Interviewer: What chemical problem does this site pose?

Designer: The target, an Ig-like SoxY domain-containing protein from Betaproteobacteria, presents strands whose backbones can take hydrogen-bond partners, amid mixed greasy and polar side chains. A binder must compensate for the water it displaces from both. All structures and outcomes here are computed predictions, untested by experiment.

Interviewer: The target sequence is: MAMTLSDLCVPDNPQRRRGLVWAASACWMATHLSGQASSMTDMSSEGIDLVFPRLADTGNAVPLQARIRAPEGTFLKSLRIILPENPNPLALQLKLHGEPQSYQLNTRLRLAASQSVWVVAAFSNGTERANSAPTVITSTACLDDS

The starting design, an 87-residue minibinder, is: DYYYYFEILITAGTIPVPLVVIIAVSDKGRAKVRIRAAGGEEAEEAVEEAEAEVEAAEDDNYYRLRFRLKLRGGFYIEMNPLRRRRR

In silico complex, binder last:
Amino acid sequence: MAMTLSDLCVPDNPQRRRGLVWAASACWMATHLSGQASSMTDMSSEGIDLVFPRLADTGNAVPLQARIRAPEGTFLKSLRIILPENPNPLALQLKLHGEPQSYQLNTRLRLAASQSVWVVAAFSNGTERANSAPTVITSTACLDDS
Amino acid sequence: DYYYYFEILITAGTIPVPLVVIIAVSDKGRAKVRIRAAGGEEAEEAVEEAEAEVEAAEDDNYYRLRFRLKLRGGFYIEMNPLRRRRR
Repeated sequence: MAMTLSDLCVPDNPQRRRGLVWAASACWMATHLSGQASSMTDMSSEGIDLVFPRLADTGNAVPLQARIRAPEGTFLKSLRIILPENPNPLALQLKLHGEPQSYQLNTRLRLAASQSVWVVAAFSNGTERANSAPTVITSTACLDDS
Repeated sequence: DYYYYFEILITAGTIPVPLVVIIAVSDKGRAKVRIRAAGGEEAEEAVEEAEAEVEAAEDDNYYRLRFRLKLRGGFYIEMNPLRRRRR
């Protein structure tokens, strides 16, 4: 019974590694987003500072600044930015191969709706931390100045 | 020279393209950026701007990179990793 749903999640879009990665990422994101929303709430936000506007005129280019400091004796291995209300909730994933002790990210995100941005950091010792910041999109006009 | 690199998966656009960004840093404090699309070259053509600079850190055992990436379609990222100097 349950095995059938797993088979349906395996995609028919056969690309070598790239196509499989996409399909796996989609299934993984859907499953992990449910569990991650719960787990991210339980994660420590220590060492993750976010600057994100409480109100944004449009969702087209909402600025985010994130500062991440790895626990002493560790380094940052990966960083994810998650927008749960977007059609593609995983907005950015970084896999870091330079072993940074701290990291500052400035970006502009396209939000499909008012929501909280989530930033999840994974460190070299196997721990993860997460922080979030909400925003409200106040304009009903996307690119039109109406 | 030594390499600092990272893999980027961008899914905010219509084409999800993993990028590998390689930053070569010299002992003189210069940085060069190379960007490759993993398994395909379309993402390299989508890159509008990619720049890296080496900045001094407060701790002499470390240095900071300032990396900027702009993609076609308006996606923008700036990253400032702090890394330990190799002696």

The first candidate is I8Y/L82M. Binder I8, in strand 1, packs against target L94, while L82, in strand 6, makes backbone hydrogen bonds with target Q101 and S102. True or false: binding changes very little.

Designer: True, as predicted, so the starting design stays as the template, our best so far. The pose shifts: Y8 meets target L96 and Y103, M82 keeps the S102 bond, and binder Y4 and Y5 lose contacts. Gains and losses may cancel.

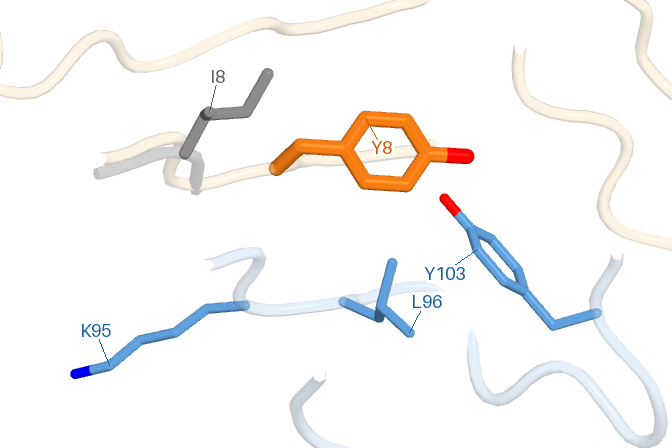
I8Y near target K95, L96 and Y103, with the old binder laid onto the new pose (old side chain gray, new orange, target blue). Each close-up shows one of several predicted models, with close polar atoms joined by dashes; only those that persist from model to model count as bonds in the text.

Interviewer: In T11N/F75S, binder T11 starts out hydrogen-bonded to the backbone of target L90, and F75 grazes L92, T107 and R108. Does binding improve on the template?

Designer: No, predicted binding declines. The candidate cannot be placed reliably, so contacts do not reveal which mutation is responsible.

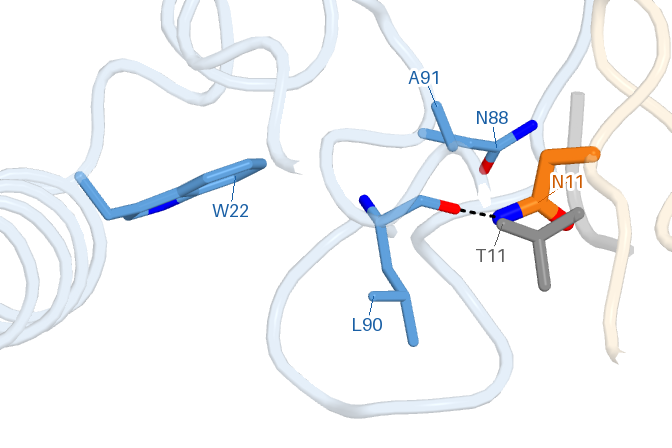
T11N with target W22, N88, L90 and A91.

Interviewer: Binder loop residue G39 brushes target R18, and P81 rests on Y103. Is G39Q/P81K a gain-of-binding variant?

Designer: No, it is predicted to lose binding, and its pose is uncertain. Lysine's charge may suit the patch around Y103 poorly, though replacing a flexible glycine could also matter.

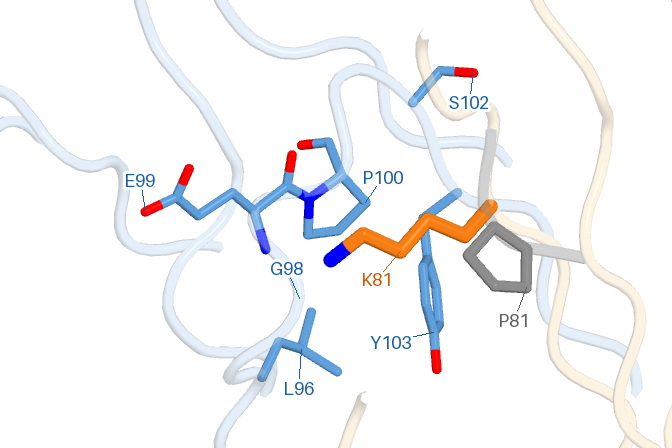
P81K laid onto the earlier pose, near target L96, P100 and Y103.

Interviewer: Binder Y5 packs against and hydrogen-bonds to target H97, and E78 pairs with the backbone of N106. Does Y5S/E78S hurt binding?

Designer: No, modelled binding is essentially unchanged, and the template stays. Both serines keep the backbone bonds, and S78 also packs against N106. Backbone pairing may matter more here than either original side chain.

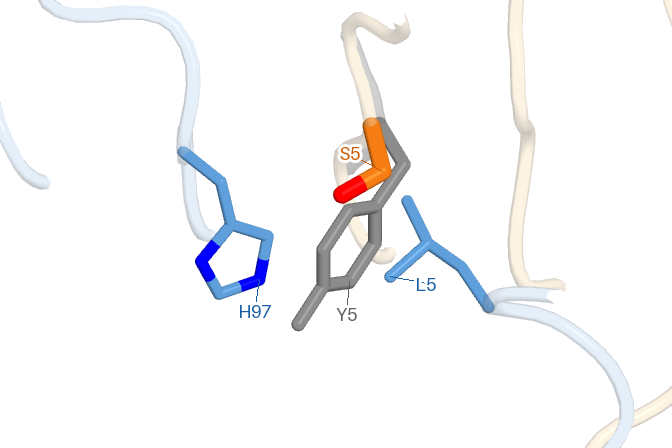
Y5S with target L5 and H97, the old binder laid onto the new pose.

Interviewer: Binder E7 pairs with and lies against target K95, while Y76 has a backbone hydrogen bond to T107 and leans on R108. True or false: E7D/Y76R makes little difference.

Designer: False; computed binding deteriorates, with no dependable pose. A shorter acid might reach K95 less well, or arginine might repel R108, but neither effect is isolated.

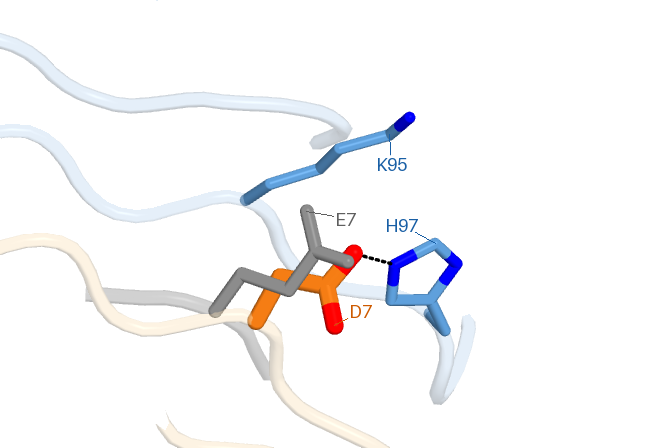
E7D beside target K95 and H97.

Interviewer: In T14S/P81M, binder loop residue T14 has no lasting target contact beforehand, and P81 sits on target Y103. Does this version bind better than the template?

Designer: Yes, predicted binding improves, and it becomes the template. S14 only brushes target N88, while M81 packs against P100 as well as Y103. A longer nonpolar side chain plausibly covers that patch better, though S14 may contribute.

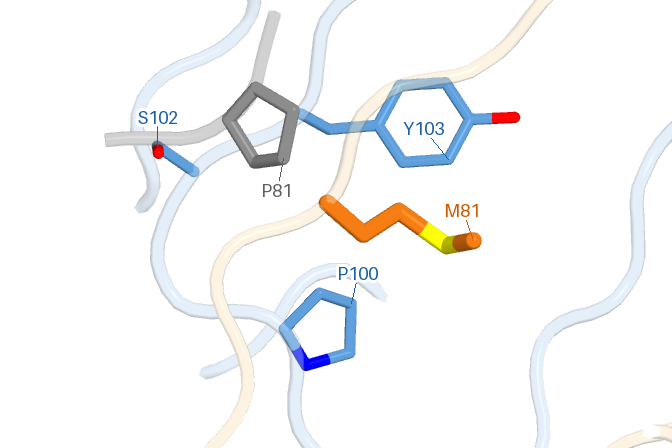
P81M with target P100, S102 and Y103.

Interviewer: Binder I10 contacts target L92, and loop residue A38 has no steady partner. Should I10F/A38Y count as a gain?

Designer: No, it is neutral in the prediction and is not kept. F10 still meets L92, and Y38 reaches target R18 and W22. The pose shifts, adding strand 1 contacts but taking binder I77 off target L92 and L105, which may offset the additions.

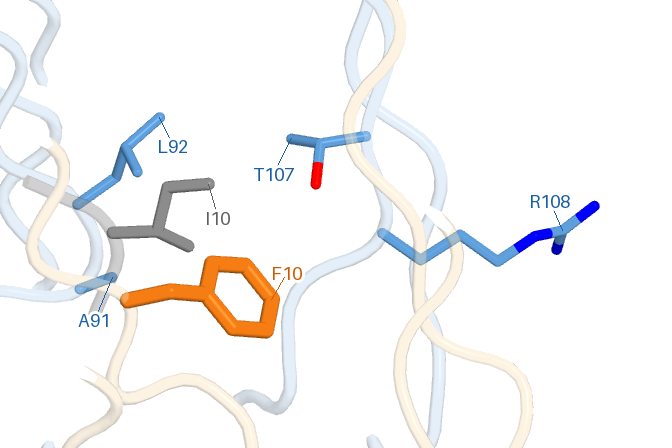
I10F near target A91, L92, T107 and R108, the old binder laid onto the new pose.

Interviewer: Binder I8 lies against target L94, and N80 pairs with the backbone of Q104. Does I8F/N80E hurt?

Designer: Yes, it hurts predicted binding. F8 packs against target L96 instead, and E80 keeps the backbone bond. Tyrosine at position 8 is tolerated in an earlier pairing, so ring size alone is a doubtful explanation; the new charge could contribute.

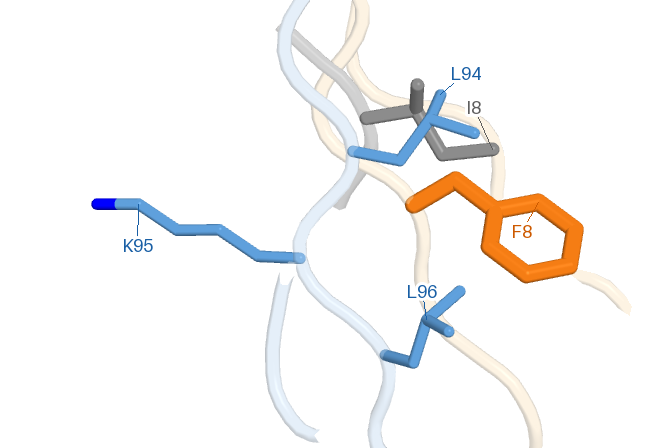
I8F with target L94, K95 and L96.

Interviewer: Binder S14 grazes target N88, and L82 pairs with Q101 and S102. True or false: S14P/L82V leaves binding much the same.

Designer: False; modelled binding weakens. P14 brushes target R110, and V82 loses the backbone bonds. Binder A12 gains packing against target A91, but M79 comes off L105. The end of strand 6 may be fraying, although proline could also disturb its own loop.

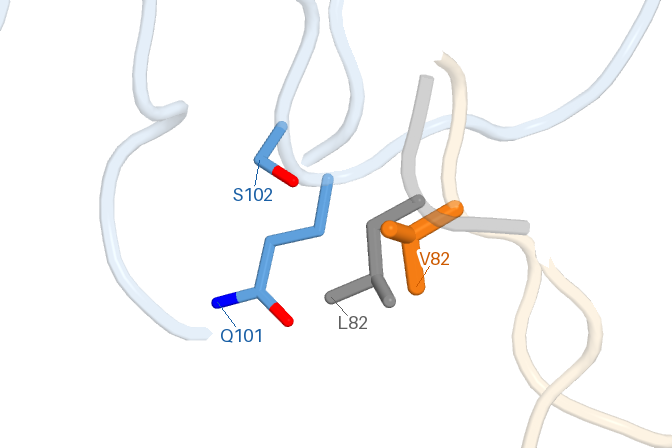
L82V beside target Q101 and S102.

Interviewer: In this template, binder Y5 only skims target H97, and F6 rests on L96. Does Y5F/F6Y improve binding?

Designer: No, predicted binding is on a par, so the template stands. F5 still skims H97, and Y6 moves to target G98. Strand 1 slides, pairing binder E7 with H97 and L9 with K95, while I77 and M79 lose some packing. The trade appears even.

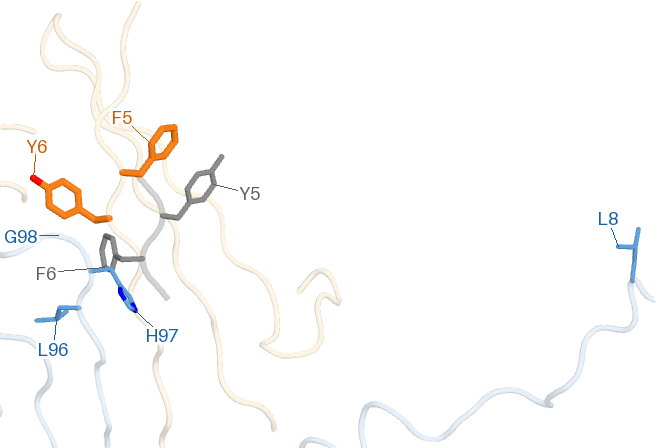
Y5F/F6Y with target L8, L96, H97 and G98.

Interviewer: Binder F75 lightly touches target L92, T107 and R108, and I77 nestles against L92, L94 and L105. Does F75D/I77W gain binding?

Designer: No, the predicted loss is large. D75 forms a salt bridge with target R110, and W77 contacts L92, T107 and L109 in a shifted pose, where binder L82 loses its backbone bonds. Tryptophan may be too bulky for the leucine cluster, and losing F75 may add to the cost.

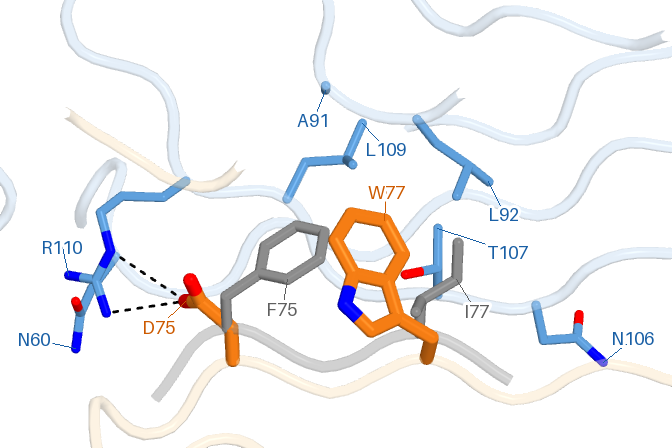
F75D/I77W among target L92, T107, L109 and R110.

Interviewer: Binder E7 now just grazes target K95 and H97, and loop residue P18 has no stable contact. Is E7M/P18I harmful?

Designer: Yes, computed binding suffers. M7 pairs with the K95 backbone, I18 finds no steady partner, and binder M81 loses its packing against target P100. That distant loss may matter, but the contacts offer no clear cause.

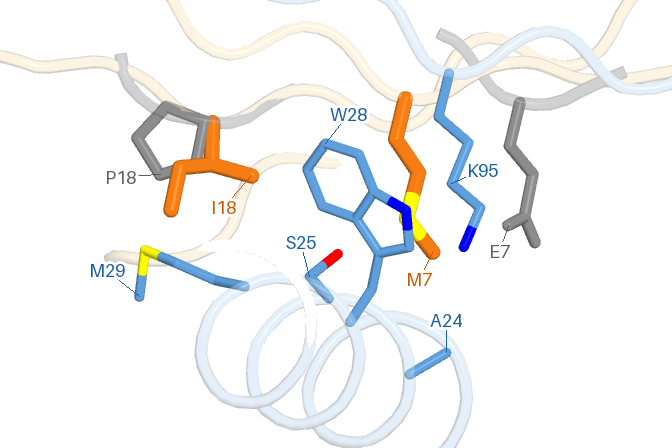
E7M/P18I near target W28, M29 and K95, the old binder laid onto the new pose.

Interviewer: Binder F6 sits on target L96, and I77 on L92, L94 and L105. True or false: F6Y/I77E changes little.

Designer: False; predicted binding falls sharply. Y6 retains L96, while E77 trades the leucine packing for a hydrogen bond to target T107. Since F6Y is tolerated alongside Y5F, the likelier culprit is a carboxylate facing a greasy surface, where shedding water is costly.

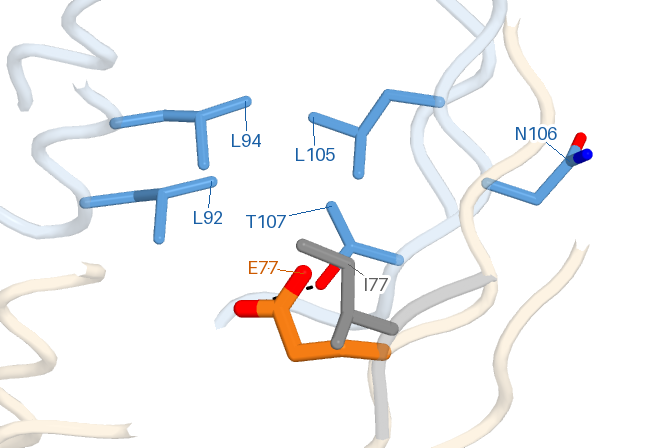
I77E with target L92, L94, L105 and T107.

Interviewer: In L9E/R83L, binder L9 begins in slight contact with target Q93, and R83 with G98. Is binding better than the template's?

Designer: Yes, it is predicted to improve, making this the template. E9 pairs with and packs against target K95, and L83 rests on P100. Strand 1 slides, bringing binder E7 to H97 and I10 to L94, while I8, I77 and M79 give up some packing. A similar slide is neutral with Y5F/F6Y, so the benefit may come from an acid near lysine, leucine against proline, or both.

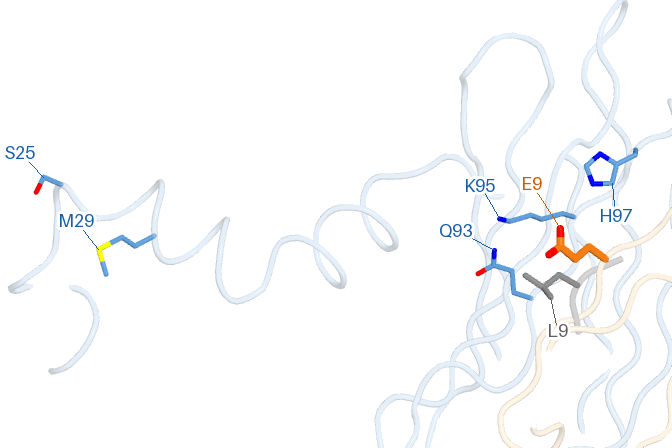
L9E with target Q93, K95 and H97.

Interviewer: Binder A12 now packs against target L92, and M81 against P100 and Y103. Is A12I/M81E a gain-of-binding candidate?

Designer: No, it loses heavily in the prediction and has no reliable pose. As with P81K, a charge at position 81 probably suits those rings poorly, though isoleucine could also crowd L92.

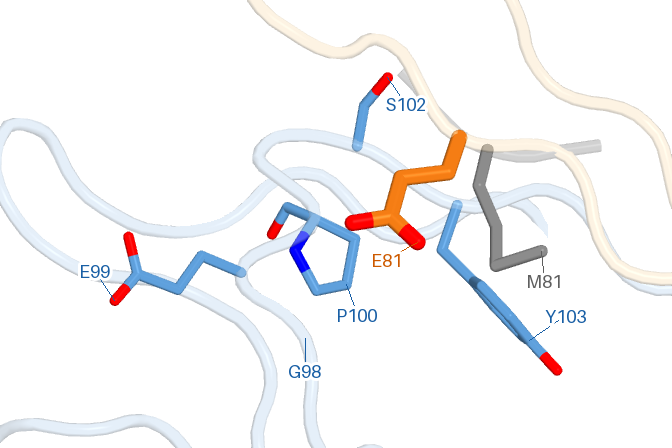
M81E laid onto the earlier pose, near target E99, P100 and Y103.

Interviewer: Binder Y5 no longer holds a steady contact, and E78 pairs with target N106. Does Y5D/E78M hurt binding?

Designer: No, it helps predicted binding, and both mutations are kept. D5 has no steady contact either, while M78 keeps the backbone bond and adds packing against N106. Serine adds that packing too without a gain, so contacts alone do not explain this. Methionine's larger surface or an indirect effect of D5 might.

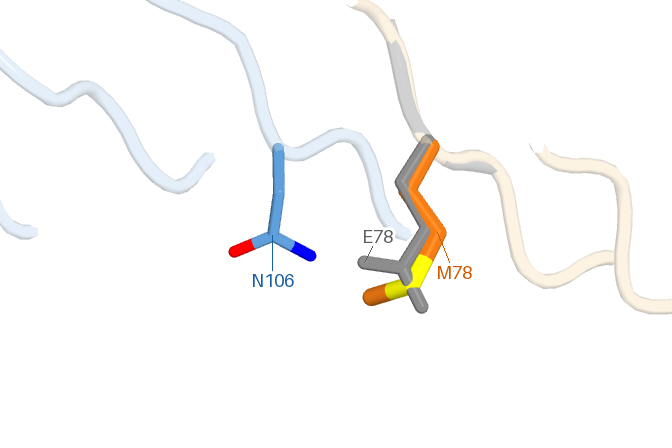
E78M beside target N106.

Interviewer: Which design is best overall?

Designer: The one carrying Y5D/L9E/T14S/E78M/P81M/R83L. It is predicted to bind far better than the start, with a confidently modelled interface.

Its sequence is: DYYYDFEIEITAGSIPVPLVVIIAVSDKGRAKVRIRAAGGEEAEEAVEEAEAEVEAAEDDNYYRLRFRLKLRGGFYIMMNMLLRRRR

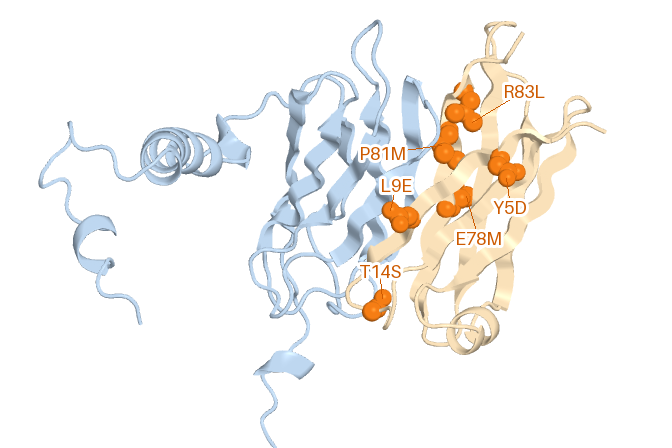
The whole final complex, target pale blue and binder pale orange, with side chains that differ from the start as orange spheres.

Interviewer: What does this target want from a binder?

Designer: The predictions favor backbone pairing along both strands. Binder strand 1 and its following loop use E7, E9, T11 and G13 to pair with target H97, K95, Q93 and A91. Strand 6 uses Y76, M78, N80 and L82 to follow the target from T107 back to Q101.

Between those anchors, they favor nonpolar side chains: binder I8 on target L96, I10 on L94, A12 and F75 on L92, I77 on L94 and L105, and M79 on L94 and Y103. They also favor methionine at 81 and leucine at 83 around target P100, glutamate at 9 beside K95, and methionine at 78 over N106, although each arrives with a partner mutation and shares the credit.

The candidates predicted to fare worst put a charge or a bulky ring at 77, or an acid at 81, so avoid those, along with changes that loosen the backbone pairing at 82. In these models, a new salt bridge or hydrogen bond does not make up for disrupted hydrophobic packing.